Engineer: The target is a PIN domain nuclease from the DPANN group.

Target sequence: MGKDICLDTDSIIEYLKGRNAALKKLLLDGTEVYTTSISAFELRLRETNIEEVEAFLKDIKILPFDDISSKIASNTFKELKKKGNPIELKDFFIASIAIKNNCKLLTNNKKHFERVGELELA

Starting nanobody, numbered sequentially along the chain: QVQLVESGGGLVRPGGSLRLSCAASGSTSGIIYMGWYRQAPGKQRELVARIFDNDEIKYADSVKGRFTISRDNAKNAVYLQMNSLKPEDTAVYYCNAYRLGDPTGSYWGQGTQVTVSS

This is the structural model for those sequences.
């Protein structure tokens, strides 16, 4: 039994467009998947297809950005800034939630997230 | 650096109990969670239980109601009380800690064997 899988925002968007074979396979295999409250927020900013977004989010668990996540995120931000390898602020939040929950992150942006040393990528 | 030392493993009959202990030493300020993973032969290492510095606890579904994690902050120690043990619980149990700061990282003990057999 492996680690739980957490989805980033782009992975969900590509799935809803029919362009994420990896996620499609996981869901067909009955794998339980998670996403983050950060990704849920981003998805809900959409002006179109909101019904499709809500239907998808209804079927998976949304992990919160809590105080433990904030400690991990701030520490990660400081470490990457010292190394000159900044990533977008929202990505620290997503990574921190995945780390806190012992999840592998499924992402199409592996270059961005591979710099986060404590984060496992699916 | 953080060093983790497990103890309390052993051989026990089905239905029996064991208590695992893990003591952390070294740069222990900044540990935000400690926990237990296990690895059976031919299987991937899996989370068993984890306790955060705010006392939040996560258990694997397979051990809920049978295992209890606790900690002693003064000793930088974490404990796993394992009740109603089943043959499926046979594994090497590893203590794990995640520390923020300098250094940041995940730390692992050497493991302690738990064998549940008739």
């Amino acid at each position: 039994m492996g680690k739980d899988i957490c989805l980033d925002t782009d992975s969900i968007i590509e799935y809803l467009k029919g362009r994420n074979a990896a996620l499609k396979k996981l869901l067909l295999d009955g794998t339980e998947v998670y996403t983050t409250s950060i990704s849920a927020f981003e998805l809900r900013l959409r002006e179109t297809n909101i019904e499709e977004v809500e239907a998808f989010l209804k079927d998976i668990k949304i992990l919160p950005f809590d105080d433990i996540s904030s400690k991990i995120a701030s520490n990660t931000f400081k470490e990457l800034k010292k190394k000159g390898n900044p990533i977008e602020l929202k990505d620290f939040f997503i990574a921190s939630i995945a780390i806190k929950n012992n999840c592998k992150l499924l992402t199409n942006n592996k270059k961005h997230f591979e710099r986060v040393g404590e984060l496992e990528l699916a | 650096q953080v060093q983790l030392v497990e103890s309390g493993g052993g051989l026990v009959r089905p239905g029996g109990s064991l208590r695992l202990s893990c003591a952390a030493s070294g740069s222990t300020s900044g540990i935000i969670y400690m926990g237990w993973y296990r690895q059976a032969p031919g299987k991937q290492r899996e989370l068993v239980a984890r306790i955060f510095d705010n006392d939040e606890i996560k258990y694997a579904d397979s051990v809920k109601g049978r295992f209890t994690i606790s900690r002693d902050n003064a000793k930088n120690a974490v404990y796993l009380q394992m009740n109603s043990l089943k043959p499926e619980d046979t594994a090497v149990y590893y203590c794990n800690a995640y520390r923020l700061g300098d250094p940041t990282g995940s730390y692992w003990g050497q493991g302690t064997q738990v064998t549940v057999s008739s």

Analyst: All structures and binding effects here are computed predictions, not laboratory measurements.

Engineer: Say whether Ile32Val with Ile57Leu raises the nanobody's binding.

Analyst: It does, as modelled, so this mutant becomes the baseline. In CDR1, Val32 trades packing against target Ile72 for Ile68 and Lys71. Binder Tyr98 and Ser106 gain hydrogen bonds to target Asn75 and Glu118, respectively. Position 57 has no steady contact either way, but neither mutation can take sole credit.

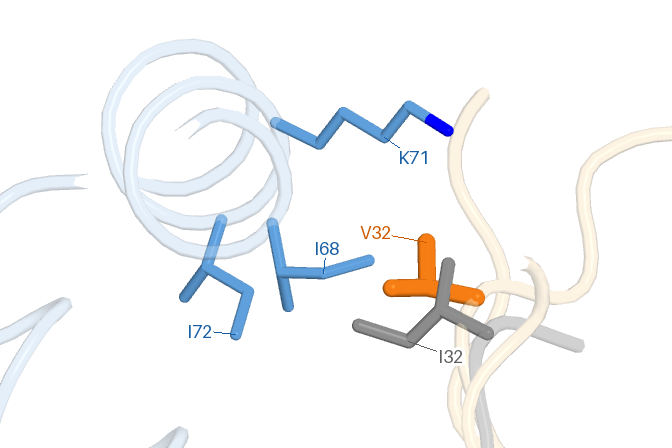
Ile32Val near target Ile68, Lys71 and Ile72, with the old side chain gray, the new one orange and target residues blue. In every panel, a dashed line is a polar contact in that particular model; the text goes by what most predictions agree on, which may be fewer bonds.

Engineer: Is Phe52Glu predicted to improve on the baseline?

Analyst: No, it is a large step backward. The CDR2 ring rests against target Ile68 and Lys100, and the mutant has no reliable pose. A carboxylate probably suits those hydrocarbon surfaces poorly, despite the lysine's charge.

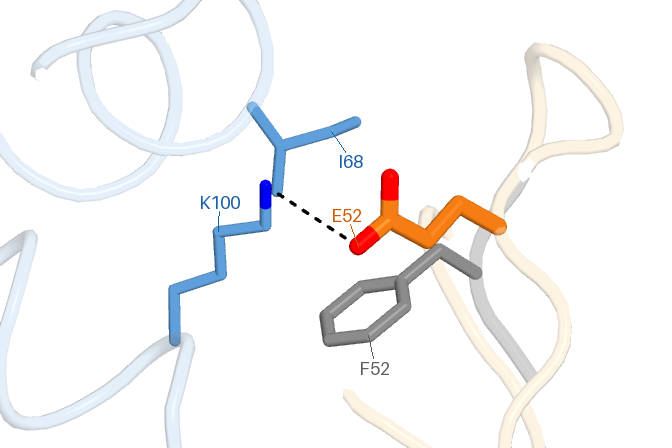
Phe52Glu beside target Ile68 and Lys100.

Engineer: Does Gly105Asn improve recognition of the target?

Analyst: No, predicted recognition is about the same, so the baseline stays. Glycine in CDR3 only grazes target Asn75 and Glu118, while asparagine hydrogen-bonds to the first and packs against the second. Binder Ser106 loses its backbone bond to Glu118, perhaps offsetting that gain.

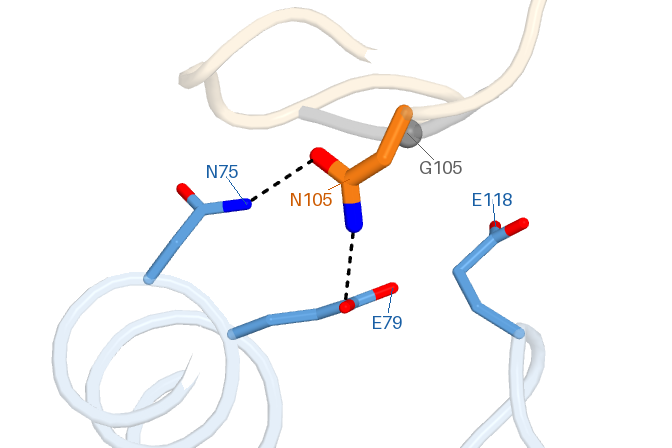
Gly105Asn near target Asn75, Glu79 and Glu118.

Engineer: Do Lys58Tyr, Gly101Gln and Gly105Tyr cost us any binding?

Analyst: No, predicted binding holds, though without a gain to carry forward. Tyr58 adds a hydrogen bond to target Asn102 but leaves Asn101, Gln101 keeps the backbone bond to target Asn75, and Tyr105 packs against target Asn75, Glu79 and Glu118. Contacts lost by binder Leu100 and Ser106 may cancel the additions.

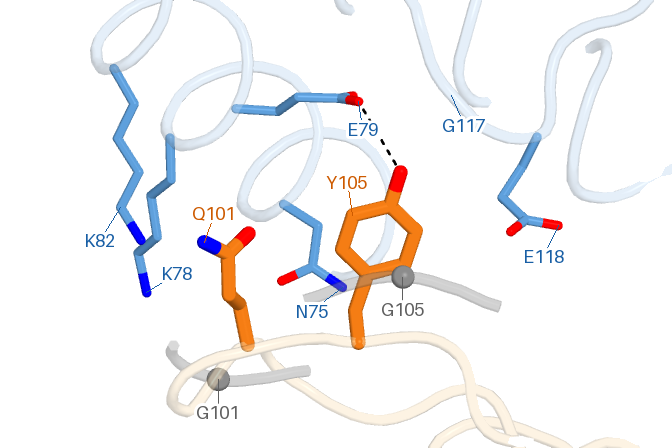
Gly105Tyr and Gly101Gln near target Asn75, Glu79 and Glu118.

Engineer: Arg50His with Ser106Phe: keep or toss?

Analyst: Toss; predicted binding worsens sharply. Arg50 hydrogen-bonds to the target backbone at Ile99 and Lys100, and Ser106 to target Glu118. No convincing pose remains. Histidine is shorter and phenylalanine lacks a hydroxyl, so either could be responsible.

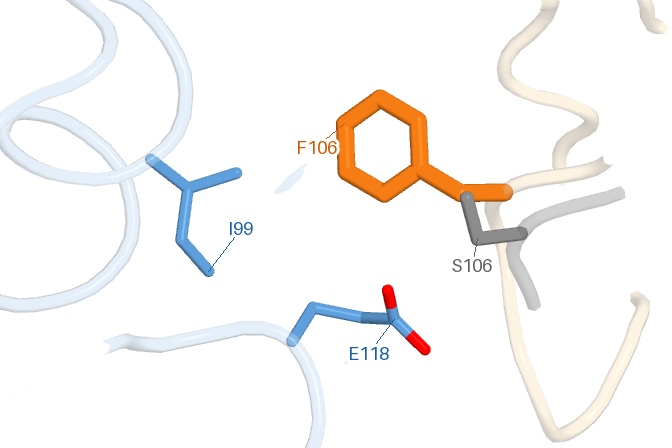
Ser106Phe beside target Ile99 and Glu118.

Engineer: Do Arg50Asp, Tyr98Met and Leu100Phe make a weaker binder?

Analyst: Yes, far weaker in the prediction, with no dependable placement. Asp50 cannot donate arginine's bonds to the target backbone, Met98 lacks the hydroxyl of a tyrosine that bonds to target Asn75, and Phe100 adds bulk where leucine meets target Lys71 and Asn75. Any of these might contribute.

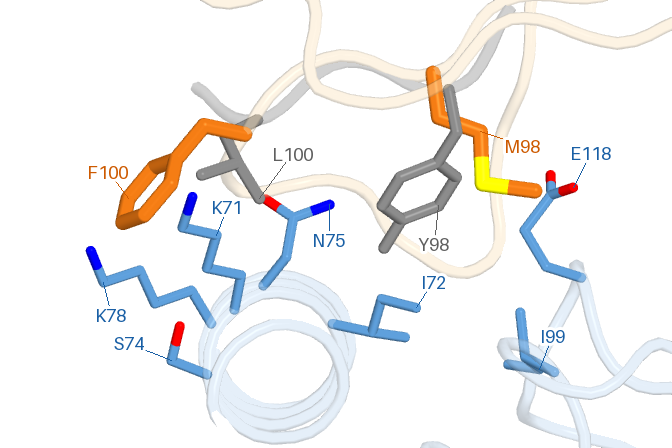
Leu100Phe and Tyr98Met laid onto the baseline pose, near target Lys71, Ile72, Asn75 and Glu118.

Engineer: Say whether Gly105Asp with Ser106Asp raises binding.

Analyst: It doesn't; it greatly lowers predicted binding. Both positions leave target Glu118 as the nanobody adopts a different pose, with Asp106 forming a salt bridge to target Arg46. Repulsion from Glu118 plausibly disfavors the original site.

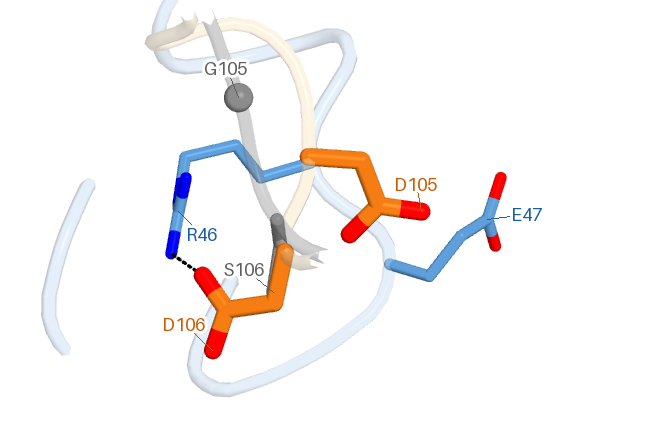
Gly105Asp and Ser106Asp near target Arg46 and Glu47, with the old binder laid onto the new pose.

Engineer: Is the Arg50Lys, Phe52Tyr and Asp53Asn mutant predicted to beat the baseline?

Analyst: No, it falls far behind. Lys50 reaches the target backbone at Ile99 but not Lys100, although Tyr52 now bonds there. Asn53 loses the salt bridge to target Lys71. These mutations are conservative, which suggests that exact reach and charge matter here.

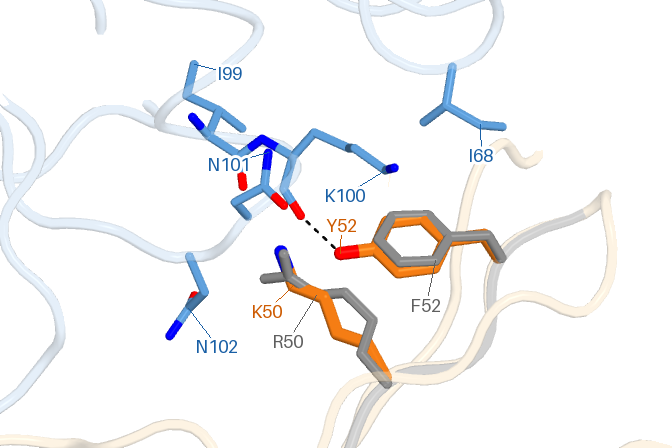
Phe52Tyr and Arg50Lys near target Ile68, Ile99 and Lys100.

Engineer: Does Lys58Leu confer better recognition?

Analyst: Yes, modelled recognition improves, making this the baseline. Lysine lies against target Asn101 and Asn102, while leucine keeps only Asn101, and binder Ser106 loses its backbone bond to target Glu118. The contacts don't explain the gain, though an uncharged side chain may be easier to bury.

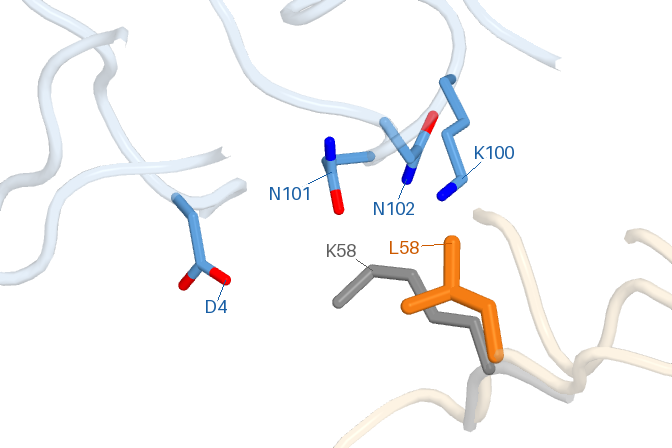
Lys58Leu beside target Asn101 and Asn102.

Engineer: Does Leu58Ala cost us anything?

Analyst: Yes, predicted binding drops, so leucine stays. Alanine loses the contact with target Asn101, and binder Tyr98 comes away from target Ile72. A methyl group is probably too short here.

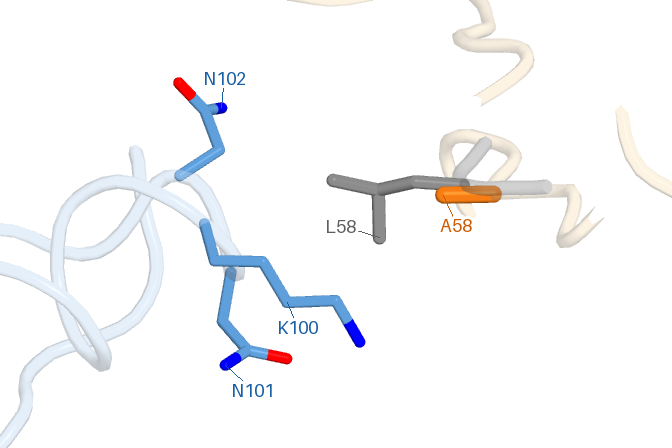
Leu58Ala near target Lys100, Asn101 and Asn102.

Engineer: Phe52Lys, Glu56Trp and Leu100His: keep or toss?

Analyst: Toss; expected binding is far worse, with no trustworthy pose. Trp56 removes a negative charge near target Asp66 but also the salt bridge to target Lys100. Lys52 puts a positive charge where a ring meets that lysine, and His100 is more polar than the leucine against target Lys71. Their effects can't be separated.

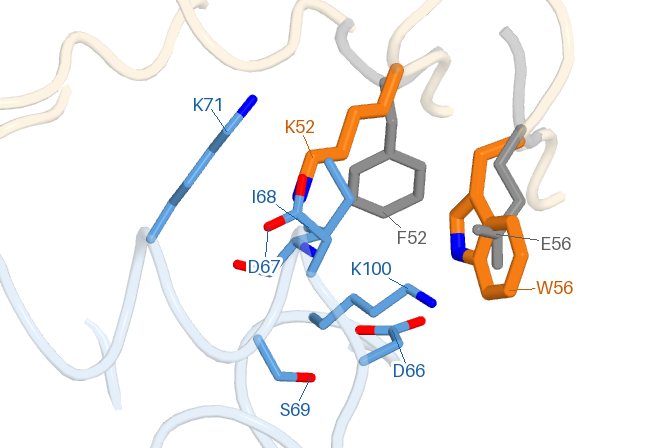
Glu56Trp and Phe52Lys laid onto the baseline pose, near target Asp66, Ile68 and Lys100.

Engineer: Do Asp53Leu, Asn54Phe and Leu100Tyr weaken the binder?

Analyst: Yes, severely, and the prediction settles on no clear pose. Leu53 cannot form the salt bridge to target Lys71. The new rings may also crowd target Ile68, where Asn54 rests, and target Lys71 and Asn75, where Leu100 sits.

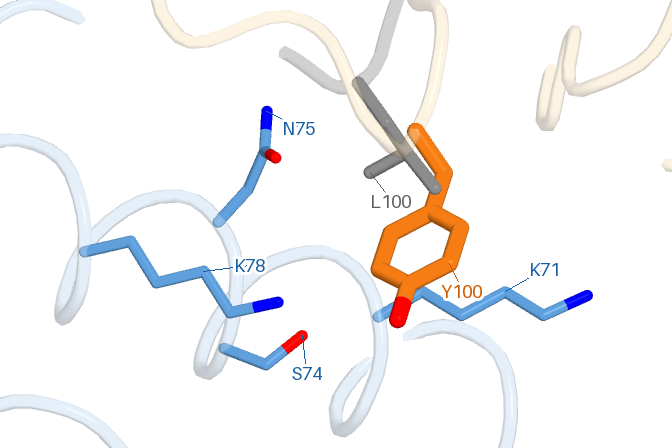
Leu100Tyr near target Lys71, Ser74, Asn75 and Lys78.

Engineer: Say whether Phe52Tyr, Asp53Tyr and Asp102Lys raise binding.

Analyst: They don't; predicted binding falls. Tyr52 adds a bond to target Lys100's backbone, Tyr53 trades the salt bridge with target Lys71 for packing and a bond to target Asp67, and Lys102 has no steady contact. Binder Val32 loses its packing and Tyr98 its bond to target Asn75, so the losses seem to outweigh the additions.

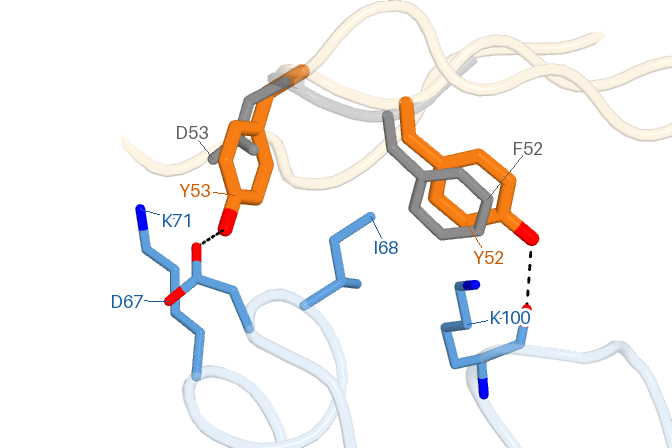
Phe52Tyr and Asp53Tyr near target Asp67, Ile68, Lys71 and Lys100.

Engineer: Are Val32Ile, Asp53His and Tyr98Leu a predicted improvement?

Analyst: No, a major step backward. Ile32 shifts from target Ile68 to Ile72, and His53 holds target Lys71 by a hydrogen bond instead of a salt bridge. Leu98 keeps its packing, but both it and binder Gly101 lose their bonds to target Asn75. Poorer polar anchoring is a plausible cause.

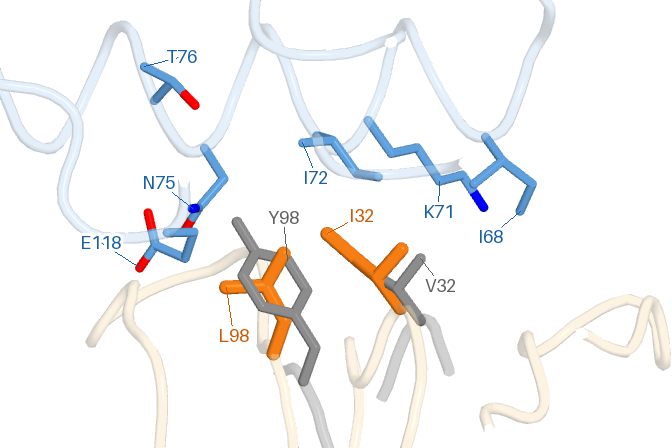
Tyr98Leu and Val32Ile near target Ile68, Lys71, Ile72 and Asn75.

Engineer: Do Arg99Lys, Asp102Ser and Thr104Gly improve recognition?

Analyst: Yes, predicted recognition improves, and all three CDR3 mutations enter the baseline. Thr104 only brushes target Glu118, whereas Gly104 makes a backbone hydrogen bond to target Glu79. Ser102 removes a negative charge near that glutamate, and position 99 still just skims target Asn75. The new bond and reduced repulsion may both help.

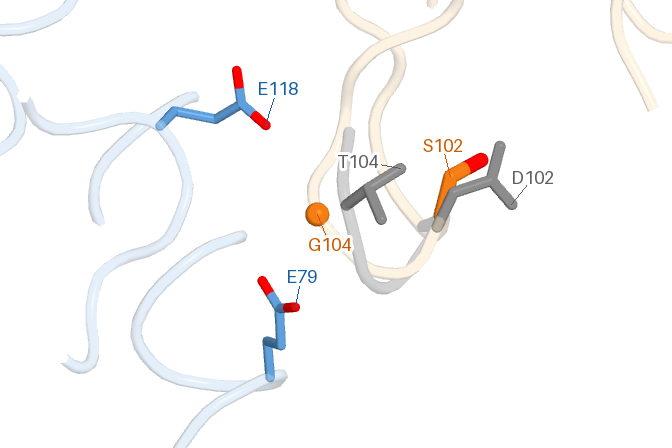
Thr104Gly and Asp102Ser near target Glu79 and Glu118.

Engineer: Does Arg50Asn with Phe52Ser cost any binding?

Analyst: Yes, a great deal is predicted to be lost, and no credible pose emerges. Asparagine probably cannot span arginine's distance to the target backbone, while serine offers little to replace the ring against target Ile68 and Lys100.

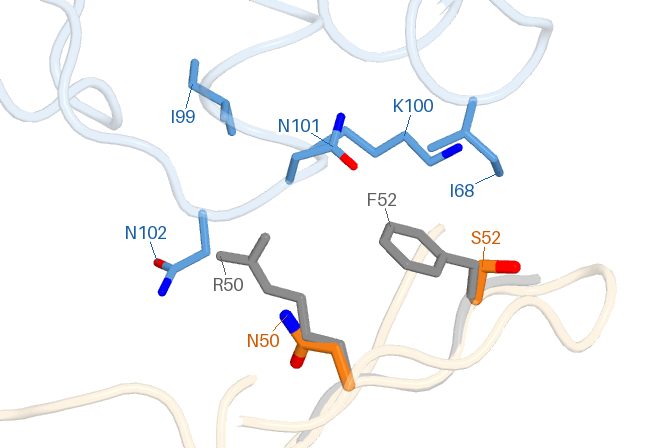
Arg50Asn and Phe52Ser laid onto the baseline pose, near target Ile68, Ile99 and Lys100.

Engineer: Phe52Ala, Asp53Glu and Ser106Arg: keep or toss?

Analyst: Toss; modelled binding is much worse. Glu53 preserves the salt bridge to target Lys71, but Ala52 loses target Lys100, and Arg106 gives up the bond to target Glu118 and approaches the like charge of target Lys3. Keeping that bridge appears insufficient.

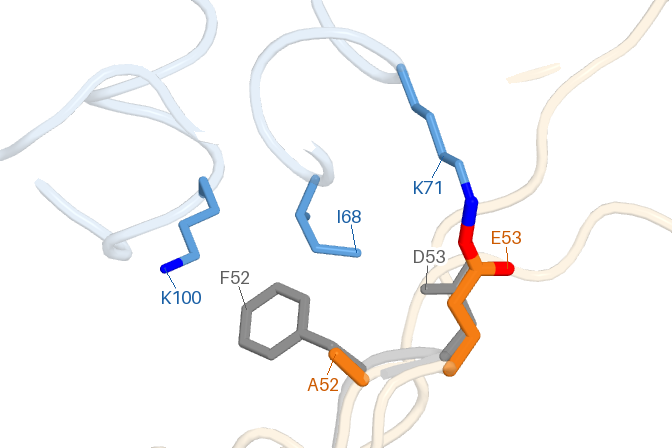
Asp53Glu and Phe52Ala near target Ile68, Lys71 and Lys100.

Engineer: Does Tyr98Trp make this a weaker binder?

Analyst: Yes, it is predicted to be weaker. Tryptophan keeps the packing against target Ile72 and Glu118 and adds Lys71 and Asn75, but loses the hydrogen bond to Asn75. Binder Leu100 also loses contact with that residue, suggesting the larger ring disturbs its neighbor.

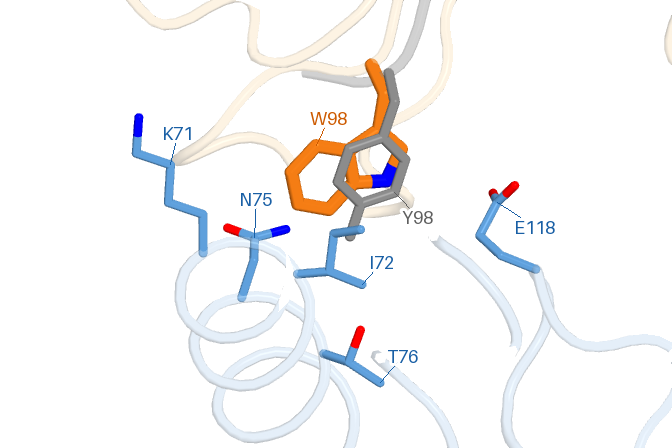
Tyr98Trp near target Lys71, Ile72, Asn75 and Glu118.

Engineer: Which design is best overall?

Analyst: The one carrying Ile32Val, Ile57Leu, Lys58Leu, Arg99Lys, Asp102Ser and Thr104Gly, predicted to bind far better than the start.

Final sequence: QVQLVESGGGLVRPGGSLRLSCAASGSTSGIVYMGWYRQAPGKQRELVARIFDNDELLYADSVKGRFTISRDNAKNAVYLQMNSLKPEDTAVYYCNAYKLGSPGGSYWGQGTQVTVSS

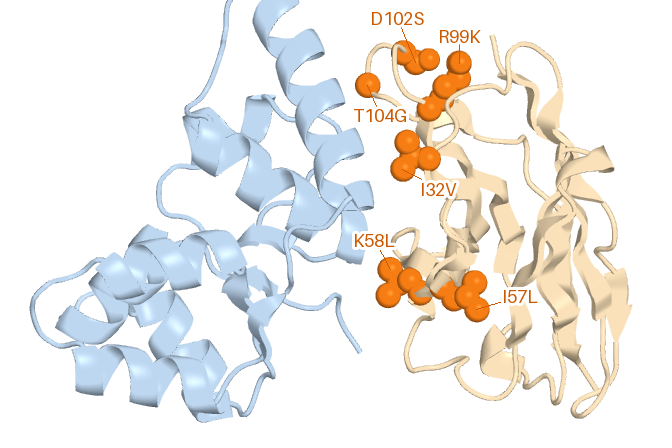
The final complex, with the target pale blue, the binder pale orange and side chains that differ from the start as orange spheres.

Engineer: What does this target want from a binder?

Analyst: In CDR2, the predictions favor Arg50's long hydrogen-bond donor at the backbone of target Ile99 and Lys100, Phe52's nonpolar ring against target Ile68 and Lys100, Asp53's negative charge at target Lys71, and Leu58's aliphatic bulk at target Asn101. In CDR1, compact Val32 meets target Ile68 and Lys71.

In CDR3, they favor Tyr98, which packs against target Ile72 while bonding to Asn75, with aliphatic Leu100 alongside. Small Gly104 and Ser106 bond to target Glu79 and Glu118. Among these positions, only 52, 58 and 98 have support from single mutations.

The predictions argue against a charged or small residue at binder position 52, alanine at 58, tryptophan at 98, and paired acids at 105 and 106. Extra contacts alone are a poor guide to predicted binding, especially when they displace existing hydrogen bonds or salt bridges.